The target is a thioredoxin-like fold domain-containing protein from Campylobacteraceae. Its site spans helices, strands and loops, and mixes aromatic and methionine side chains with polar and charged ones.

Target sequence: MKKIVLTSIIAASSMFAATDAEIKNFFEQMVPGHAMSVEVEKRTPIPGLDGFEEVIYKVSQGDFSQKDAIYTKGDFIAQDLFNIKTKKSYKEEFINGMINESIAEIYKKEETKNIIKLGNDPKKETLIMLSDADCPFCKREIASIEDNLKENNYEIIMTSIHGPASHAKSAKIYEEVAKAKNDAEKIKVLKKYYADNIPAVEGVDQKEIDRLNSLAEKYFKAGVQGVPYIVNKKELVK

Starting design, a helical minibinder of 82 residues: GESIRERLREFLEVLDRAVDEKFPEDSPQYREASRKLYHYRAAVDQLGDDRALRKLRFRIFVRFMILLGKEDSKRLYRYFPD

The predicted pose of the binder on its target:
Amino acid sequence: MKKIVLTSIIAASSMFAATDAEIKNFFEQMVPGHAMSVEVEKRTPIPGLDGFEEVIYKVSQGDFSQKDAIYTKGDFIAQDLFNIKTKKSYKEEFINGMINESIAEIYKKEETKNIIKLGNDPKKETLIMLSDADCPFCKREIASIEDNLKENNYEIIMTSIHGPASHAKSAKIYEEVAKAKNDAEKIKVLKKYYADNIPAVEGVDQKEIDRLNSLAEKYFKAGVQGVPYIVNKKELVK
Amino acid sequence: GESIRERLREFLEVLDRAVDEKFPEDSPQYREASRKLYHYRAAVDQLGDDRALRKLRFRIFVRFMILLGKEDSKRLYRYFPD
Repeated sequence: MKKIVLTSIIAASSMFAATDAEIKNFFEQMVPGHAMSVEVEKRTPIPGLDGFEEVIYKVSQGDFSQKDAIYTKGDFIAQDLFNIKTKKSYKEEFINGMINESIAEIYKKEETKNIIKLGNDPKKETLIMLSDADCPFCKREIASIEDNLKENNYEIIMTSIHGPASHAKSAKIYEEVAKAKNDAEKIKVLKKYYADNIPAVEGVDQKEIDRLNSLAEKYFKAGVQGVPYIVNKKELVK
Repeated sequence: GESIRERLREFLEVLDRAVDEKFPEDSPQYREASRKLYHYRAAVDQLGDDRALRKLRFRIFVRFMILLGKEDSKRLYRYFPD
């Protein structure tokens, strides 16, 4: 005598992440008739969160495409998952991974004169910092630089986003740092130009301003989204 | 007609208003969106060519579609030149 086993599908539907088709349809409905296409590229389970997945998708319109990530379980999507113990943002790690792939060759070919080195302890990892003396977020980062040097070496590249006046500050920073005899002198130069309400820098050659504009643009065109941008050097040289 | 730079500035103003309508000023969402908008405005003024500006607009739109929802995303889409 054979028993028929009925399997219930309904109770498990809320435990599965959204399907590729559901995600594609959700995003494509946000624009008029097929103006953008969305394709799921990769799904990765989230360790320790049963039924949650990171879904990498690509939005395309003509020659433009942009990858992004969402986090999904059942009918829900989230823009990010932040682990409060490890302080890890899954979205930030994804975005930084894409940026790092795009800027790695740019950094490997970066001229030594454009890199301000602080610390040389071979037991410490080195952080690359893309920075701008006129950015409030960068000012706060430089204010803590001595404490941060206890943990890491730094390579600072002046990638200003505030136009010619900020490039003029970068020019003076590079000029004065090149004359500095040690890290303490370099830090004094940085804090001088990063301070609030300093007089406008004058007398900088326009060719140097144009050069520094090009320095910044190559990183921002590659996908850097703001300053400070801080990344472990090993991510760019691997 | 309006340049891509001028259209993108208008796009960012609409985005800023949508953030203001959806989130209190003391919320983490408001603070995060405000930091992004700061950098986007600076990039709009600094980027030197139309293709870079169109790429920036596309990236911003894709990043904000979930926050905006369907109605606001459709409103912002009309700033795409064709």

Every structure and effect described here comes from comparing computed models, and none is measured. Each step alters the best design so far, called the template, and replacements always refer to binder residues.

## Step 1: R35->K

R35, in the binder's second helix, lies against target F137. Does it matter which positive side chain sits here?

Prediction: Binding is essentially unchanged. Lysine also rests on F137, probably through its hydrocarbon stem. The template keeps R35.

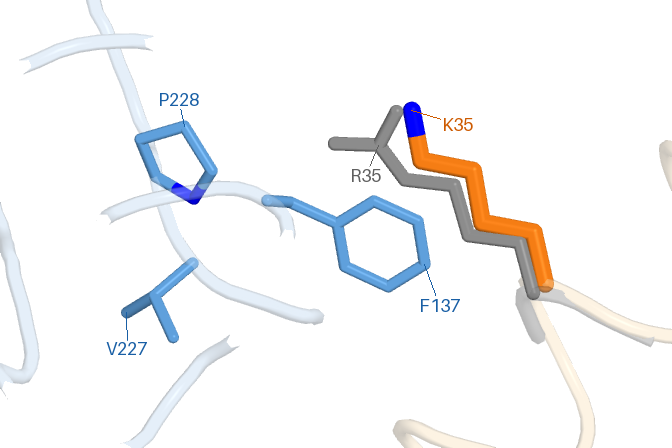
R35->K beside target F137, V227 and P228, with the old side chain gray, the new one orange and target residues blue. Only one of the repeated predictions is pictured each time, with dashes for its possible hydrogen bonds; only those that persist from model to model count as bonds in the text.

## Step 2: R35->I, K70->P, Y77->N

R35 meets target F137, and K70 grazes Q29 and M30. Y77, in helix 4, covers target V31, P32, A35 and M36 and hydrogen-bonds to Q61. What follows from replacing all three?

Prediction: The set diminishes binding and is dropped. I35 retains target F137 and P70 meets M30, but N77 keeps only P32. Losing the ring is a plausible, unisolated cause.

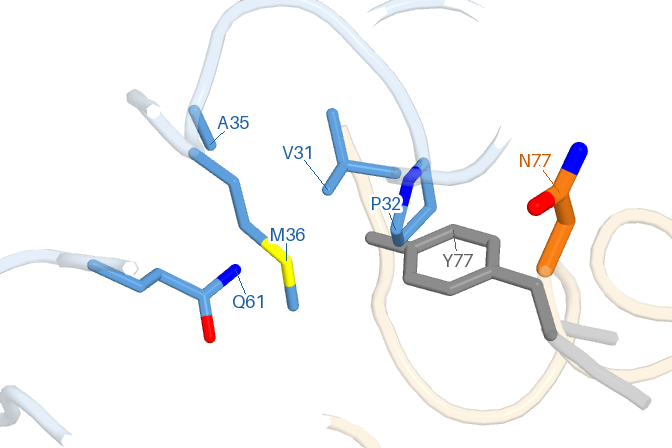
Y77->N with target V31, P32, A35, M36 and Q61.

## Step 3: R63->S

R63, in helix 3, forms a salt bridge with target D68, touches I95 and hydrogen-bonds to the K67 backbone. How does a small serine compare?

Prediction: Binding holds level, and R63 stays. Serine hardly reaches target D68, but a new hydrogen bond from binder R59 to the target's G223 backbone may compensate.

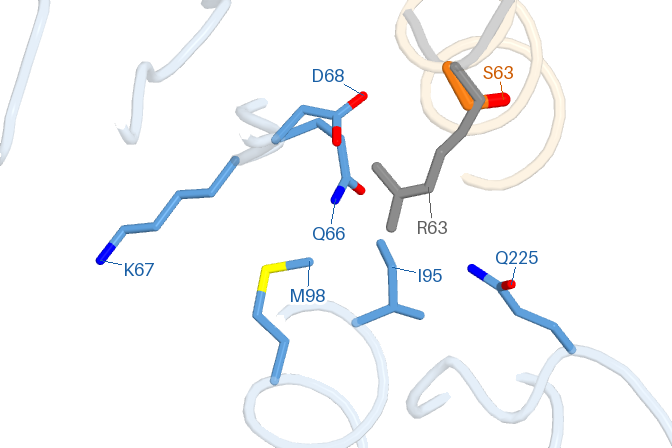
R63->S with target K67, D68 and I95.

## Step 4: F80->M

F80, in the binder's last loop, leans on target M36. What happens when a flexible chain replaces the ring?

Prediction: Methionine boosts binding, and M80 enters the template. It still touches target M36, while binder R63 gains a hydrogen bond to target Q225 and binder Q46 leaves target I161. A small shift in seating may be responsible; the local contact offers no explanation.

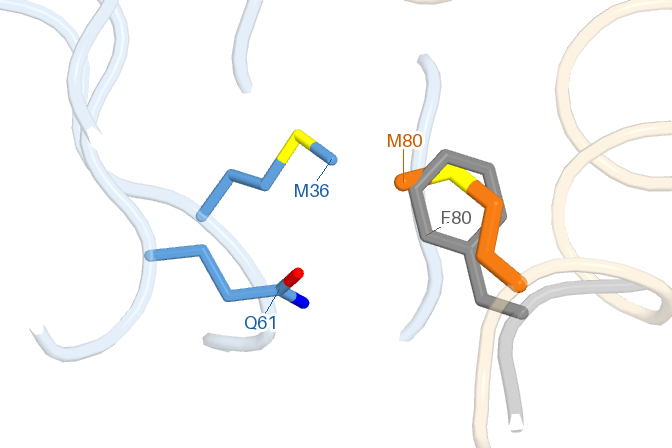
F80->M with target M36 and Q61.

## Step 5: Q46->N

Q46, at the end of helix 2, now hydrogen-bonds to target N213. What does a shorter amide do?

Prediction: There is no appreciable change, so Q46 remains. Asparagine touches target I161 and bonds to the I161 and G163 backbones, apparently an even trade.

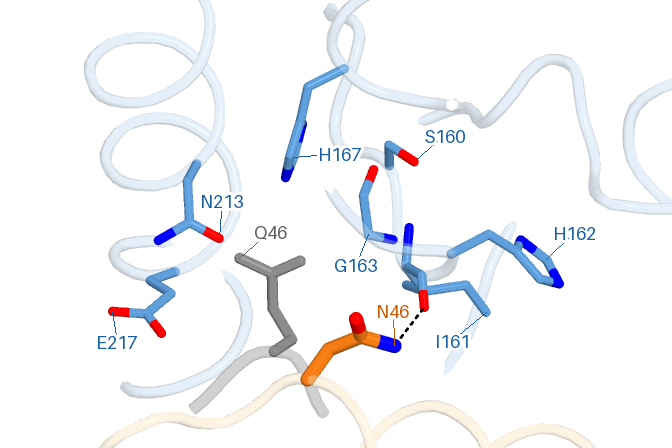
Q46->N with target I161, G163 and N213.

## Step 6: G48->I, K55->Y, F58->Y

The backbone of loop residue G48 hydrogen-bonds to target E217. In helix 3, K55 touches target F64, and F58 nestles among M36, V59 to Q61 and F64 to Q66. How is added bulk received?

Prediction: Binding is greatly diminished, and the template stands. No reliable bound arrangement emerges, so contacts cannot tell us why. Loop strain and crowding are both possible.

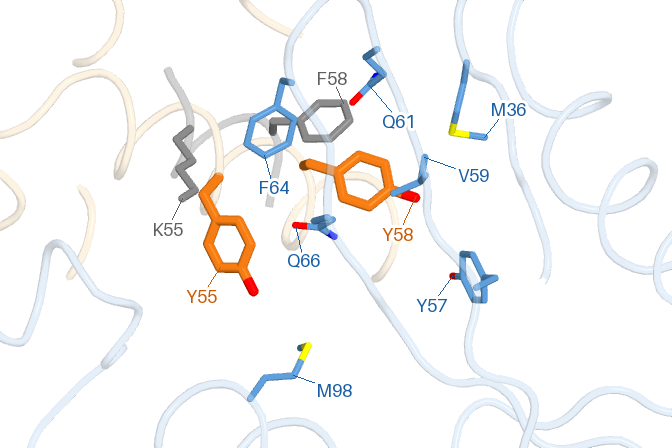
F58->Y and K55->Y with target M36, V59, Q61, F64 and Q66.

## Step 7: R35->V, Y38->I, R54->I

R35 and Y38 share target F137, Y38 also hydrogen-bonds to target H162, and R54 lies on target F64. What do branched hydrophobic side chains make of these positions?

Prediction: They diminish binding sharply and are discarded. V35 only brushes target F137 and I38 has no stable partner, although I54 still meets F64. Shorter reach may contribute, but the effects are not separated.

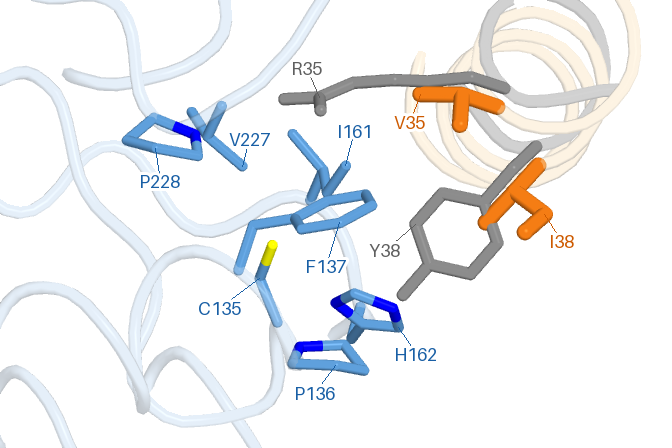
Y38->I and R35->V with target P136, F137 and H162.

## Step 8: F58->A, S73->N, Y77->Q

F58 sits against the target's strands, S73 against its M30, and Y77 against its loop from V31 to M36. What if all three change?

Prediction: This greatly diminishes binding, and none is kept. A58 loses steady contact, N73 skims target M30 and V31, and Q77 only bonds to the P32 backbone. Removing both rings probably leaves too much surface uncovered.

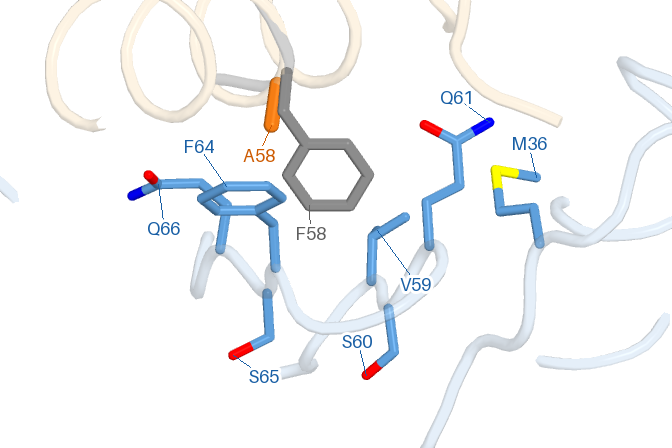
F58->A with target M36, V59, Q61, F64 and Q66.

## Step 9: L47->M

L47, in the loop after helix 2, touches target K221. Does methionine behave differently?

Prediction: Binding is about the same, and L47 stays. Methionine settles on target F220 instead, seemingly a contact of similar worth.

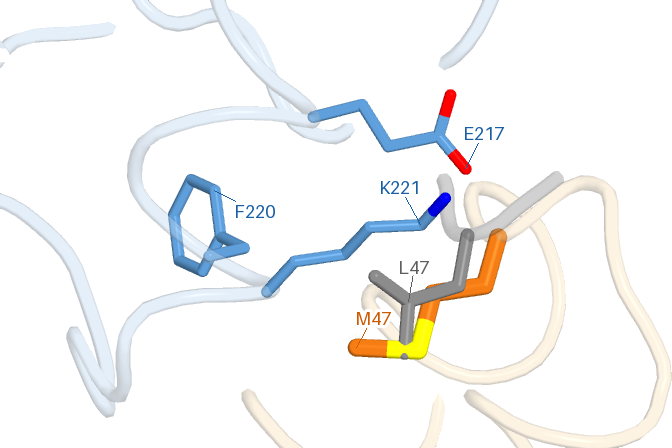
L47->M with target E217, F220 and K221.

## Step 10: R54->L

R54 rests on the ring of target F64. How does a purely hydrophobic partner fare there?

Prediction: Leucine alone diminishes binding greatly, so arginine remains. L54 still touches target F64, so that contact does not explain the loss. Farther off, binder Y77 loses target A35 and its Q61 hydrogen bond, while binder P81 bonds to target H34 and Q61. Arginine's charge or length may help seat the binder.

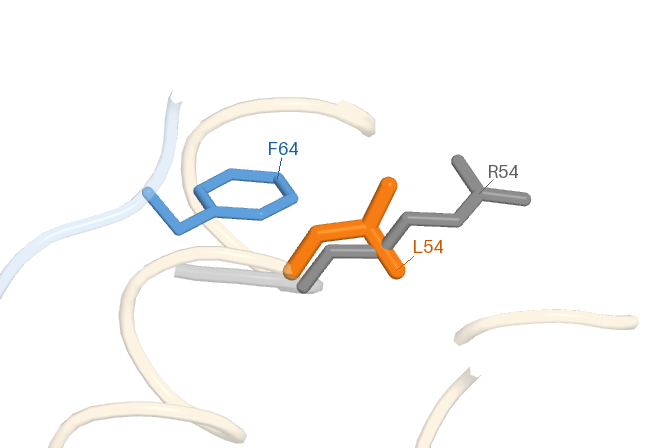
R54->L with target F64.

## Step 11: R51->E, A52->L, F58->Y

R51 forms a salt bridge with target D63 and touches F64. A52 meets target K221, and F58 spans the target's strands and M36. What comes of a charge reversal and two larger side chains?

Prediction: Binding is heavily diminished, and the set is dropped. L52 adds target F220, but E51 disengages. Y58 hydrogen-bonds to target Q61 and Q66 yet leaves M36 and V59. Repulsion from target D63 and a displaced ring could each contribute.

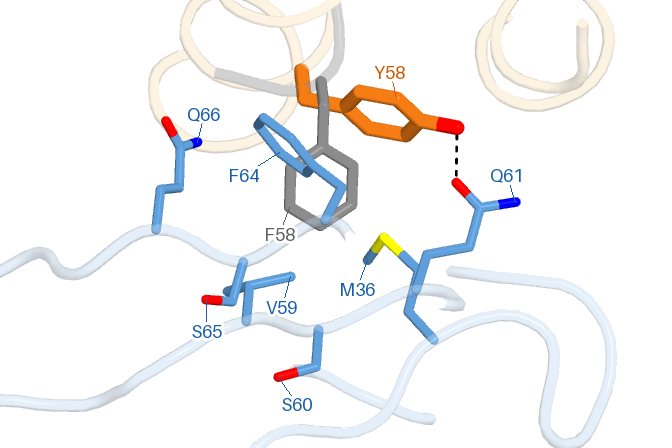
F58->Y with target M36, V59, Q61, F64 and Q66.

## Step 12: L47->V, F61->Y, K74->N

L47 touches target K221, F61 lies on V31 and M36, and K74 rests on M30. How do two shorter chains and an added hydroxyl fare?

Prediction: Together they diminish binding, leaving the template as it is. V47 loses target K221, Y61 keeps its partners, and N74 meets P32 and shares a backbone hydrogen bond with M30. Lost packing or a hydroxyl among nonpolar neighbours may be the cost.

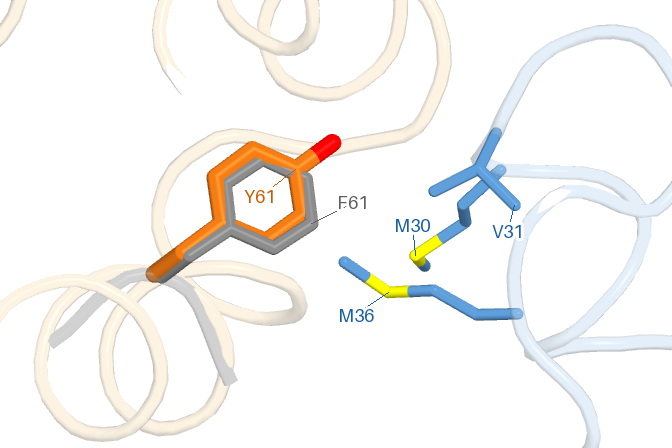
F61->Y with target M30, V31 and M36.

## Step 13: M65->R

M65, in helix 3, contacts target F27 and M30. What does an arginine bring?

Prediction: It diminishes binding, and M65 stays. Arginine keeps both contacts and adds a hydrogen bond to target Y57, which probably cannot repay placing a charge in a hydrophobic patch.

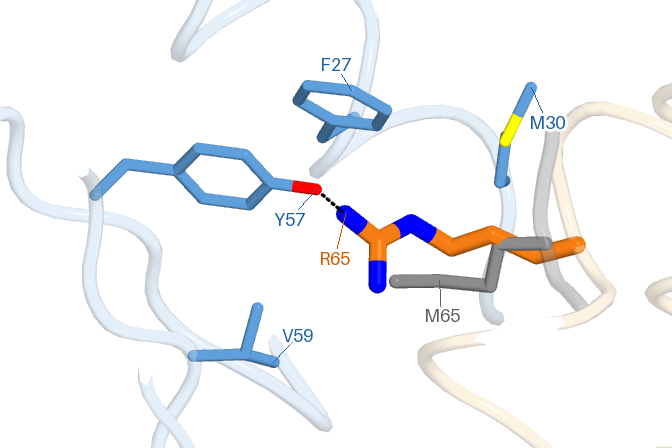
M65->R with target F27, M30 and Y57.

## Step 14: R35->M, H39->L, S73->W

R35 meets target F137 and S73 meets M30. H39, in helix 2, touches target F137, G226 and V227 and hydrogen-bonds to the V227 backbone. What if all three become more hydrophobic?

Prediction: The combination diminishes binding steeply and is discarded. M35 holds target F137, but L39 only grazes the target and W73 finds no lasting contact. Leucine cannot supply histidine's hydrogen bond, which may be part of the reason.

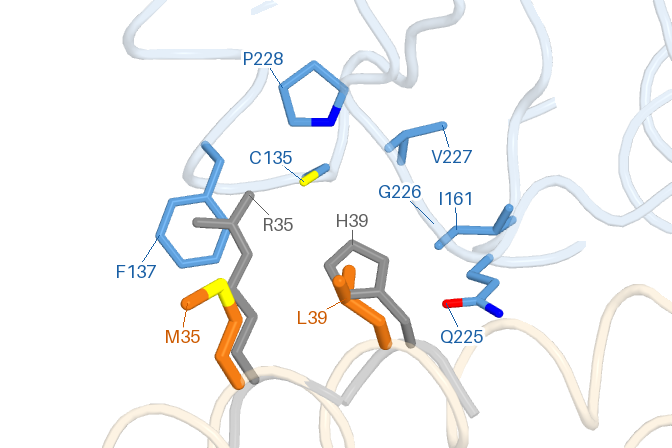
H39->L and R35->M with target F137, G226 and V227.

## Step 15: V62->Y

V62, in helix 3, faces target V59 and Q66. What is the effect of a much larger side chain?

Prediction: Binding is diminished, so valine remains. Tyrosine adds hydrogen bonds to target Y57 and D68, but binder R59 loses target Q66 and binder R63 loses target Q225. The ring may nudge its neighbours out of place.

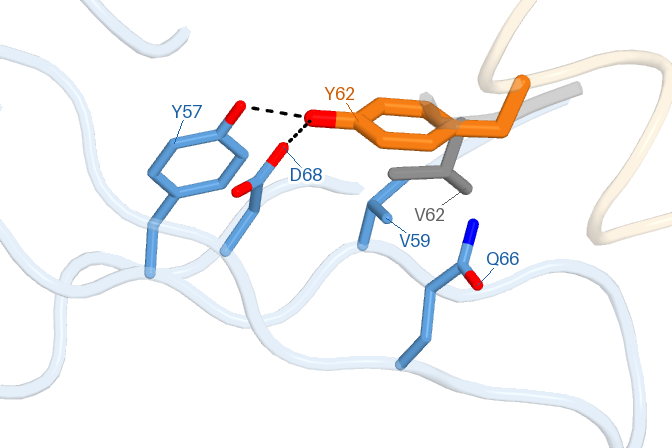
V62->Y with target Y57, V59, Q66 and D68.

## Step 16: H39->F, R54->H, R63->Y

H39 bonds to the target's V227 backbone, R54 touches its F64, and R63 reaches its I95 and Q225. How do three new rings compare?

Prediction: They greatly diminish binding, and none is adopted. F39 adds target C135 and I161 but lacks the hydrogen bond, H54 keeps F64, and Y63 has no settled partner. Since replacing R54 alone is costly in step 10, F39 need not be the cause.

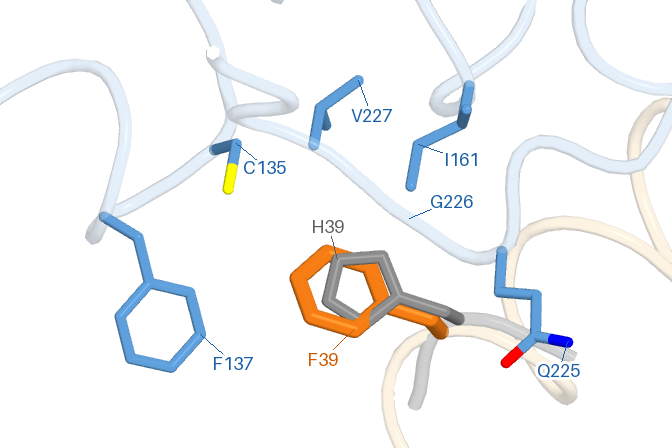
H39->F with target C135, F137, I161 and V227.

## Step 17: I66->V, K70->P, S73->T

I66, in helix 3, touches target F27 and Q79. In helix 4, K70 skims target Q29 and M30, and S73 rests on M30. What do valine, proline and threonine do here?

Prediction: They boost binding, and all three join the template. V66 and T73 keep the same partners, while P70 sits against target M30. Proline may steady the start of helix 4, but it also appears in the unfavorable step 2, so the credit belongs to the set.

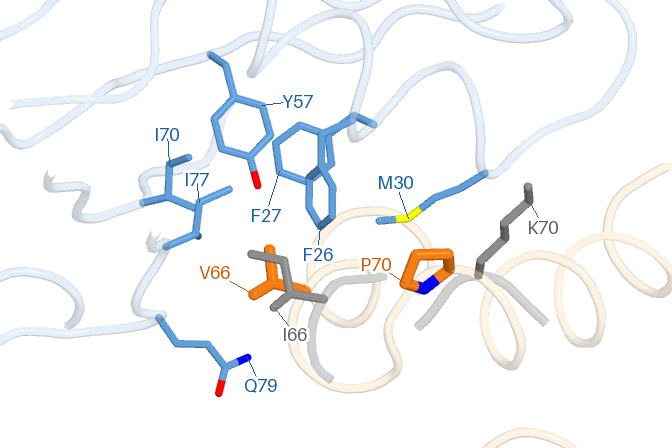
I66->V and K70->P with target F27, M30 and Q79.

## The resulting design

The best design overall carries I66->V, K70->P, S73->T and F80->M, a combination that is predicted to boost binding over the start.

Final sequence: GESIRERLREFLEVLDRAVDEKFPEDSPQYREASRKLYHYRAAVDQLGDDRALRKLRFRIFVRFMVLLGPEDTKRLYRYMPD

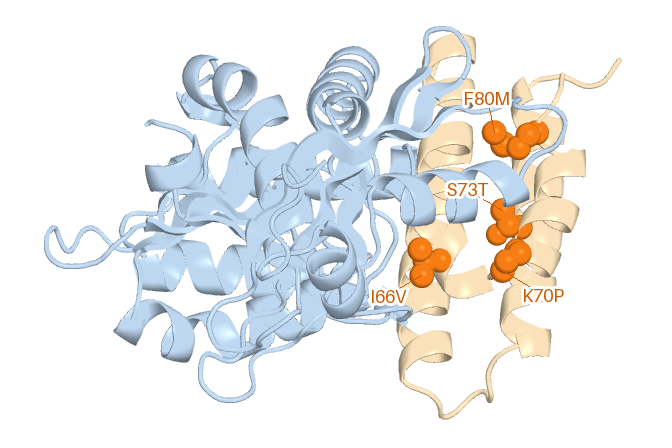
The whole final complex, with the target pale blue, the binder pale orange and side chains that differ from the start as orange spheres.

What does this target want from a binder? Along helix 3, the predictions favor arginine at 54 beside target F64, a compact valine at 62 against the strands, and an uncharged methionine at 65 on target F27 and M30. Single replacements support each choice, as well as methionine at 80, although M80 is not among the final model's contacts.

Less directly, combined replacements favor binder F58 and F61 near target M36, binder Y77 over the target's P32 loop, and binder R51 opposite target D63. They also favor keeping binder Y38 and H39, rings that pack around target F137 and hydrogen-bond to H162 and the V227 backbone. Binder V66, P70 and T73 are favored as a group.

The predictions argue against stripping away these rings, enlarging position 62 to tyrosine or putting a positive charge at 65. Binder positions 35, 46, 47 and 63 tolerate the single replacements tried, and extra hydrogen bonds alone are no sign of better predicted binding.